The binder covered a mixed surface on mouse ephrin-B3: a hydrophobic patch on the strands of its receptor-binding domain, a cluster of basic side chains, and a loop carrying a leucine and a tryptophan.

The target sequence: LSLEPVYWNSANKRFQAEGGYVLYPQIGDRLDLLCPRARPPGPHSSPSYEFYKLYLVEGAQGRRCEAPPAPNLLLTCDRPDLDLRFTIKFQEYSPNLWGHEFRSHHDYYIIATSDGTREGLESLQGGVCLTRGMKVLLRV

The starting binder, a nanobody: QLQLVESGGGLVQAGGSMRLSCAASGSIINYAMGWHRQAPGKQRELVAAIYDTKTIYDDSVKGRFTISRDNTKNTVYLQMNSLKVEDTAVYYCARFNVYNPDDYYWGQGTQVTVSS

Folding the sequences together gives this model.
Amino acid sequence: LSLEPVYWNSANKRFQAEGGYVLYPQIGDRLDLLCPRARPPGPHSSPSYEFYKLYLVEGAQGRRCEAPPAPNLLLTCDRPDLDLRFTIKFQEYSPNLWGHEFRSHHDYYIIATSDGTREGLESLQGGVCLTRGMKVLLRV
Amino acid sequence: QLQLVESGGGLVQAGGSMRLSCAASGSIINYAMGWHRQAPGKQRELVAAIYDTKTIYDDSVKGRFTISRDNTKNTVYLQMNSLKVEDTAVYYCARFNVYNPDDYYWGQGTQVTVSS
Repeated sequence: LSLEPVYWNSANKRFQAEGGYVLYPQIGDRLDLLCPRARPPGPHSSPSYEFYKLYLVEGAQGRRCEAPPAPNLLLTCDRPDLDLRFTIKFQEYSPNLWGHEFRSHHDYYIIATSDGTREGLESLQGGVCLTRGMKVLLRV
Repeated sequence: QLQLVESGGGLVQAGGSMRLSCAASGSIINYAMGWHRQAPGKQRELVAAIYDTKTIYDDSVKGRFTISRDNTKNTVYLQMNSLKVEDTAVYYCARFNVYNPDDYYWGQGTQVTVSS
């Protein structure tokens, strides 16, 4: 089953929802993560592209908006000219070298710890996760 | 459809060096890239892979082979030093999504032959 896609940009009001942005994946489900797109400049246009790295973290780390050293990177959003999307399959067992094995009855978070700027892209703590609530709870 | 094109293979004497390249027709930024090899009569085996800042090497090549990538050129490299006759194989480039096993592509392969 495919879950609703997550559009990772500051205009997405789901991040501000009461109770947070929570998804309930079952083993075998798929989730698409979509990066922001650059928009052509227009009259009165000003905002820069939003630069993010999205990390998969365990529950406590996600609540603190902290990624560990050498974190599990899901998606880099740093190409305004491209439609970047990334599909996660919620598997209990992974057939590849770095695959993540999702455990039933366990919480995970997807967090963005960048402040949205290119200069802050590599931050591993805080960022829009804290300032804009840009995190998604995955309750498997 | 994504295409991966290997180059740099050929004949080399044991103890020598060779560098393989793999050019992708699309972005490799959010993917793992890897090199596999297949010797005659054997199964294809992982040689090296790179994802973000993490690398993995087969034990038989550790210390001799180095994988690297250039995301601006959508290219991944395999530097092979201290080559041995048993390194003789067709080497294949791969791009794969570490979180979705249904999303990967293979190159056509390049022959590496190490003579004694």

All structures and outcomes here were computed by a structure prediction model, and none was tested experimentally. Numbering runs sequentially along each chain and follows no antibody scheme.

At the start, the binder's CDR3 lay along the target strand bearing Phe86 and Lys89, while its CDR2 gathered around target Trp98. Each trial changed the best design so far, called the reference, and was compared with it.

## Trial 1: positions 30, 52 and 56

The binder's changes were Asn30 to Trp, Asp52 to Phe and Ile56 to Ser. Asn30 had hydrogen-bonded to the backbone of target Thr76, Asp52 had touched target Leu73, and Ile56 had rested against target Leu97 and Trp98. The variant was predicted to bind far worse. It could not be placed reliably, so no contacts explained the loss.

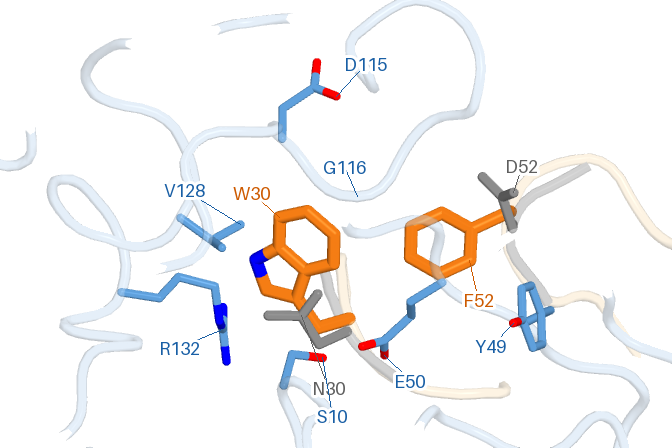
Asn30 to Trp and Asp52 to Phe, with the old binder laid onto the new pose, old side chains in gray, new ones in orange, and target residues including Tyr49, Glu50 and Arg132 in blue. Dashes in these pictures mark polar contacts in a single prediction; the discussion ignores those that don't recur across predictions.

## Trial 2: positions 99 and 100

CDR3 received Tyr99 to Phe and Asn100 to Asp. The tyrosine had sat among target Leu74, Phe86, Ile88 and His100, and the asparagine against target Thr87. The pair was predicted to be harmless, without improving on the reference. Phe99 additionally reached target Leu56 and Phe102, and Asp100 formed a salt bridge with target Arg30. Contacts lost elsewhere may have offset these gains.

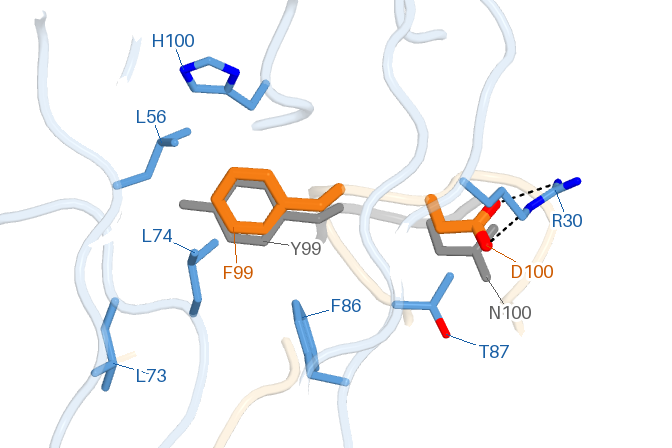
Tyr99 to Phe and Asn100 to Asp, with target Arg30, Leu56, Phe86 and Thr87.

## Trial 3: positions 54, 97 and 99

Binder Lys54 to Glu and Asn97 to Asp accompanied Tyr99 to Phe in the hydrophobic patch. Lys54 had leaned on target Trp98, while Asn97 had touched target Phe86 and hydrogen-bonded to the backbone of target Thr87. Together the changes were expected to hurt badly. No trustworthy pose emerged, but since Phe99 had just been tolerated, suspicion fell on the new negative charges.

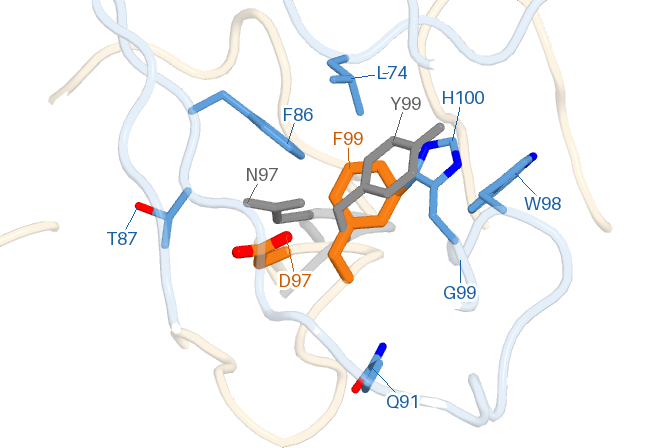
Tyr99 to Phe and Asn97 to Asp, near target Phe86, Thr87 and His100.

## Trial 4: position 99

Tyr99 to Phe was tried alone, removing the hydroxyl from the binder's ring beside target Leu74 and Phe86. Predicted binding stayed about level, and the reference kept its tyrosine. The phenylalanine preserved the backbone hydrogen bond with target Lys89 and traded target Ile88 for Leu56 and Asn72. The hydroxyl therefore seemed dispensable.

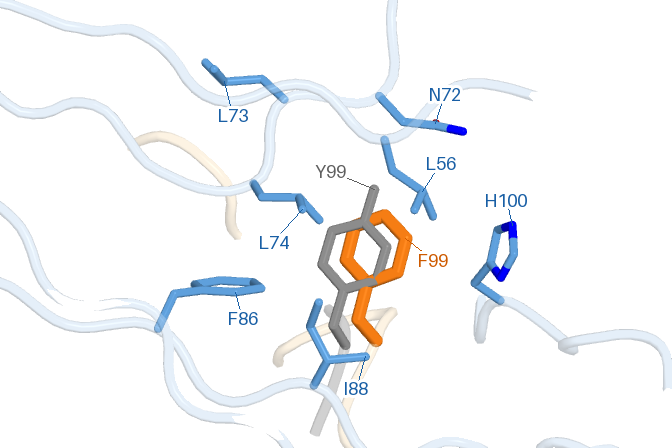
Tyr99 to Phe, among target Leu56, Leu74, Phe86 and His100.

## Trial 5: positions 54 and 99

Lys54 to Ser shortened a binder side chain lying against target Trp98, and Tyr99 to Phe again altered the ring beside target Phe86. This design was expected to be a weaker binder, and its placement was uncertain. Because Phe99 alone had been neutral, the serine was the likely cause, perhaps being too short to cover the tryptophan.

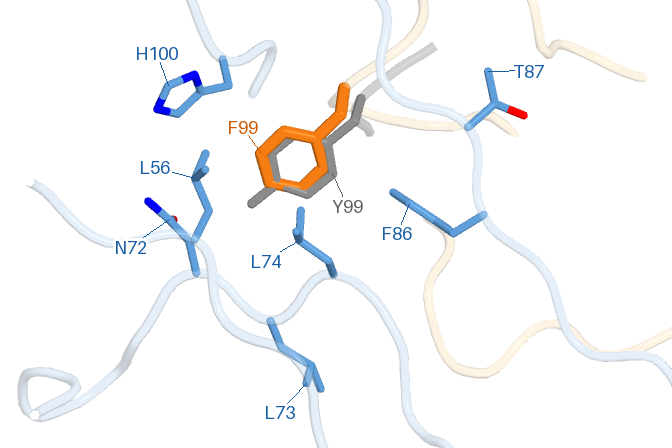
Tyr99 to Phe, with target Leu74, Phe86 and His100.

## Trial 6: positions 56, 97 and 100

The binder took Ile56 to Lys, Asn97 to Asp and Asn100 to Asp. The isoleucine had contacted target Leu97 and Trp98, and both asparagines had met target Thr87. The combination was predicted to destabilize the complex severely, leaving no dependable contacts to inspect. It shared Asp97 with trial 3, and an aspartate side chain cannot donate a hydrogen bond to a backbone carbonyl. That made it a plausible culprit, though it was not tested alone.

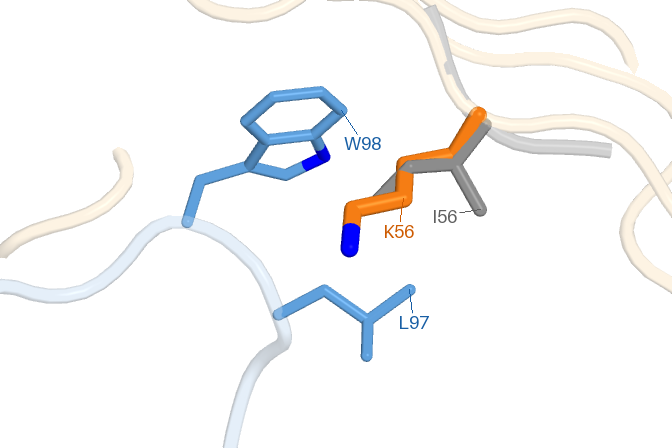
Ile56 to Lys, beside target Leu97 and Trp98.

## Trial 7: positions 98 and 100

In CDR3, Val98 to Ser came with Asn100 to Asp. The valine had touched target Trp98, and the asparagine target Thr87. These changes were expected to hurt, and the binding geometry was left unresolved. Asp100 had been tolerated in trial 2, so losing a nonpolar neighbor of the tryptophan seemed the likelier cause.

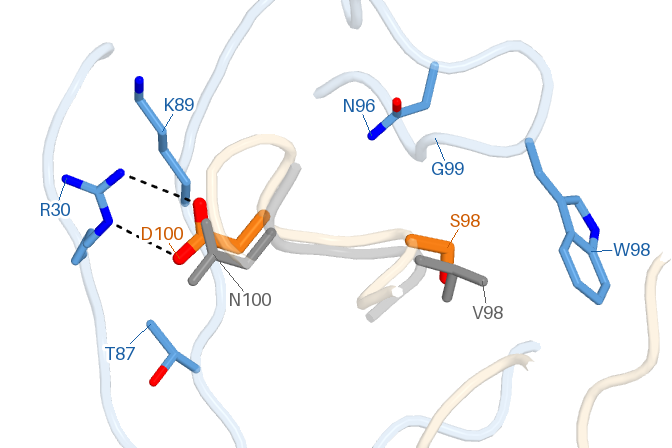
Val98 to Ser and Asn100 to Asp, with target Arg30, Thr87 and Trp98.

## Trial 8: positions 29, 32 and 56

Next came binder Ile29 to Arg, Ala32 to Leu and Ile56 to Gln. Ile29 had rested on target Arg79, and the other two on target Trp98. The set was predicted to be harmful. Without a credible pose, repulsion between the arginines and crowding of the tryptophan remained only possibilities.

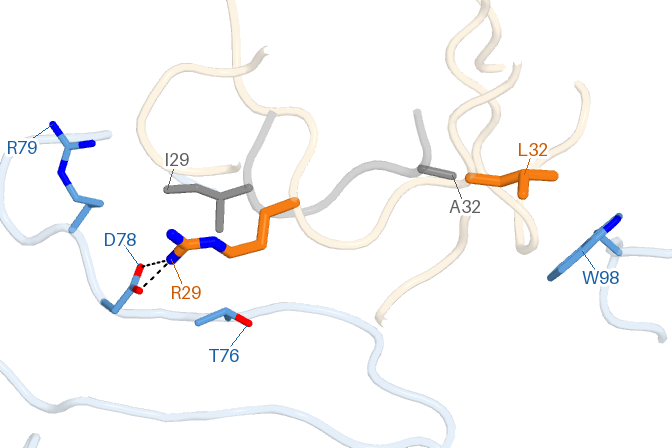
Ile29 to Arg and Ala32 to Leu, with target Thr76, Arg79 and Trp98.

## Trial 9: positions 52, 97 and 99

Asp52 to Met, Asn97 to Met and Tyr99 to Trp replaced binder residues that had met target Leu73, Thr87 and the hydrophobic patch, respectively. The result was predicted to bind worse and could not be positioned with confidence. Methionine lacks asparagine's hydrogen-bonding amide, and tryptophan may have been too bulky, but the effects could not be separated.

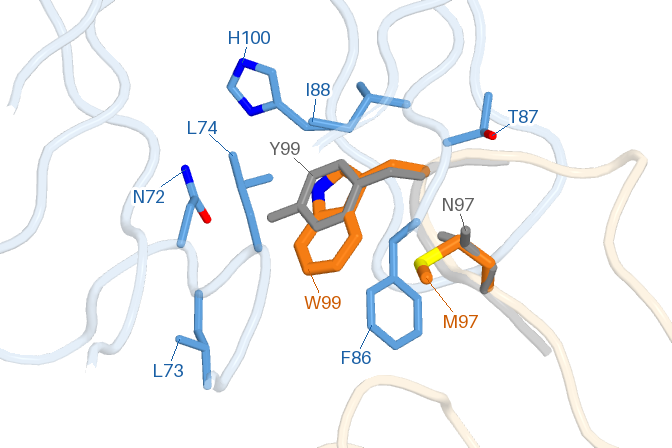
Tyr99 to Trp and Asn97 to Met, near target Leu74, Phe86 and Thr87.

## Trial 10: positions 54 and 56

CDR2 received Lys54 to Arg and Ile56 to Lys. Both old residues had touched target Trp98, and the isoleucine also target Leu97. The pair was predicted to stabilize the complex, and this design became the reference. Arg54 stayed against the tryptophan and added hydrogen bonds to the backbone of target Ala70 and Pro71. Lys56 kept the isoleucine's partners, presumably through its hydrocarbon stem. The new bonds may have contributed, although neither change was isolated.

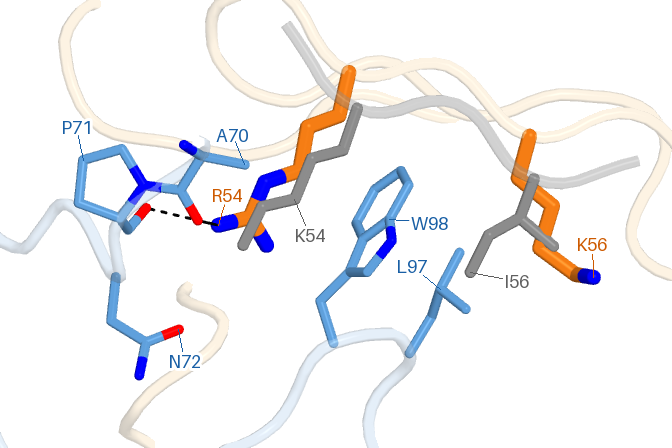
Lys54 to Arg and Ile56 to Lys, with target Ala70, Pro71, Leu97 and Trp98.

## Trial 11: position 51

Tyr51 to Ile replaced a binder residue that had both lain against target Trp98 and hydrogen-bonded to the backbone of target Leu73. The design was expected to be a far weaker binder. Its pose was unreliable, but isoleucine has neither the ring nor the hydroxyl, and probably could not bridge those parts of the target.

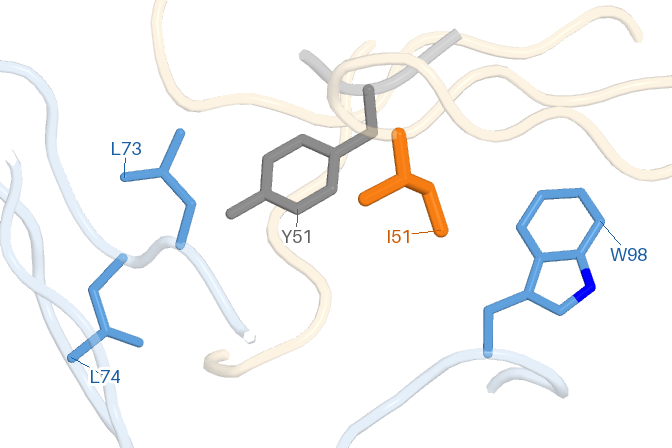
Tyr51 to Ile, with target Leu73, Leu74 and Trp98.

## Trial 12: position 49

Ala49 to Phe enlarged a binder side chain that had touched target Trp98. This change was predicted to be very harmful, and no convincing arrangement of the complex appeared. Where a methyl group already reached the tryptophan, there was probably no room for a ring.

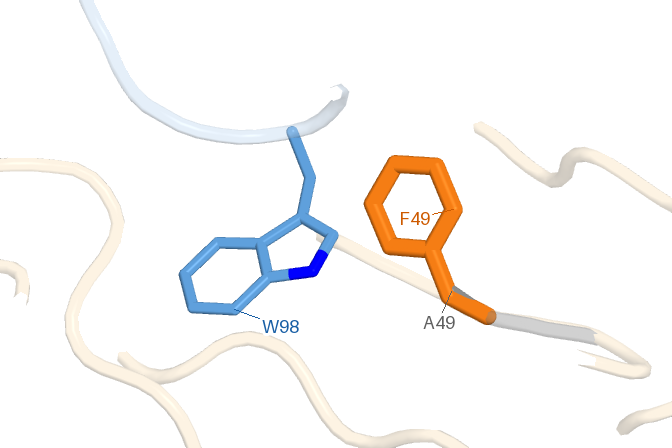
Ala49 to Phe and target Trp98, with the old binder laid onto the new pose.

## Trial 13: position 98

Val98 to Ile added a carbon to another binder neighbor of target Trp98. It was expected to make little difference and was not carried forward. Isoleucine kept the same contact, suggesting that a slightly larger nonpolar group fitted but offered nothing extra.

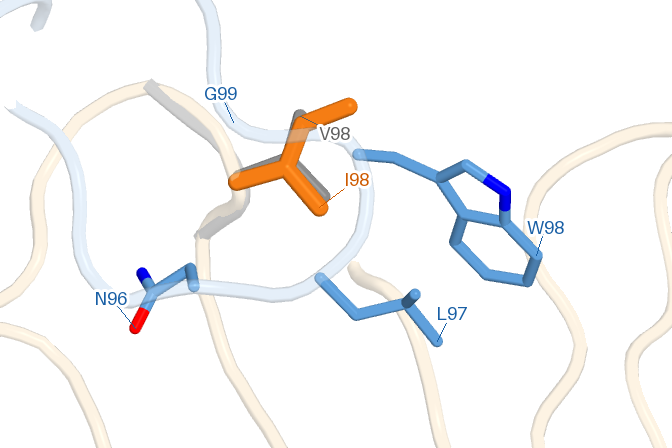
Val98 to Ile, beside target Asn96, Leu97 and Trp98.

## Trial 14: positions 56, 98 and 101

The binder's changes were Lys56 to Phe, Val98 to Pro and Pro101 to His. Lys56 had touched target Leu97 and Trp98, Val98 that same tryptophan, and Pro101 target Gln91 and Pro95. Predicted to bind better, this design took over as the reference.

Phe56 covered the same residues as the lysine, and Pro98 made backbone hydrogen bonds with target Gln91 and His100. His101 retained its predecessor's contacts while hydrogen-bonding to target Lys89, Gln91 and the backbone of Tyr93. Aromatic packing, a stiffer CDR3 and the added bonds could each have helped.

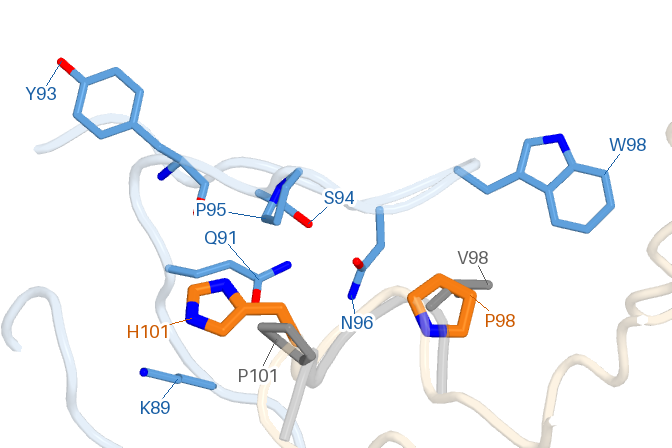
Pro101 to His and Val98 to Pro, with target Lys89, Gln91, Tyr93 and Trp98.

## Trial 15: position 101

His101 to Tyr exchanged the binder ring that had engaged target Lys89, Gln91, Tyr93 and Pro95. The change was expected to help slightly and was kept. Tyrosine gave up some hydrogen bonds but still bonded to target Lys89, and it spread across target Gln91, Tyr93, Ser94 and Pro95. Broader coverage of this loop may explain the small gain.

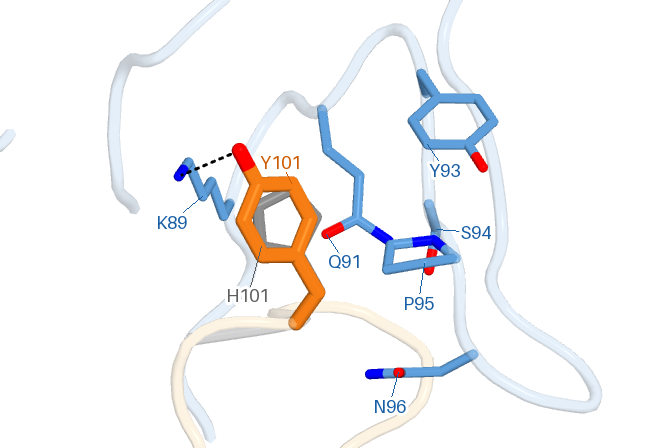
His101 to Tyr, with target Lys89, Gln91, Tyr93, Ser94 and Pro95.

## What the target favored

The best design came from trial 15 and carried Arg54, Phe56, Pro98 and Tyr101. It was predicted to bind far better than the starting nanobody, with moderate confidence in the modelled interface.

Its sequence: QLQLVESGGGLVQAGGSMRLSCAASGSIINYAMGWHRQAPGKQRELVAAIYDTRTFYDDSVKGRFTISRDNTKNTVYLQMNSLKVEDTAVYYCARFNPYNYDDYYWGQGTQVTVSS

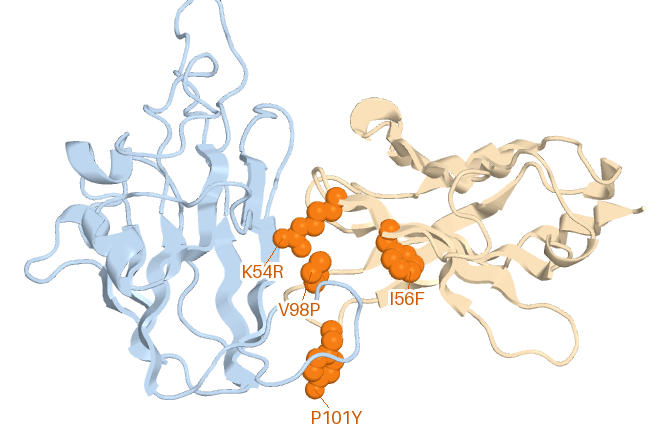
The whole final complex, with the target pale blue, the binder pale orange, and side chains that differ from the start as orange spheres.

The predictions favored a binder that enclosed target Trp98, using a small residue at 49, tyrosine at 51, a long basic side chain at 54, and hydrocarbon surface at 56 that also covered target Leu97. Arg54's hydrogen bonds were absent from the final model, whereas its tryptophan contact persisted.

In CDR3, they favored asparagine at 97 for the target's backbone, a nonpolar residue at 98, tyrosine or phenylalanine at 99 for the hydrophobic patch, and a hydrogen-bonding ring at 101. Binder Asn30 still held the backbone of target Thr76, and binder Asp102, never varied, paired with target Arg30 and Lys89.

The clearest things to avoid in the binder were bulk at 49 and loss of the tyrosine at 51, followed by serine at 54. Acidic residues at 54 or 97 and serine at 98 also looked unfavorable, though that evidence came only from combined changes.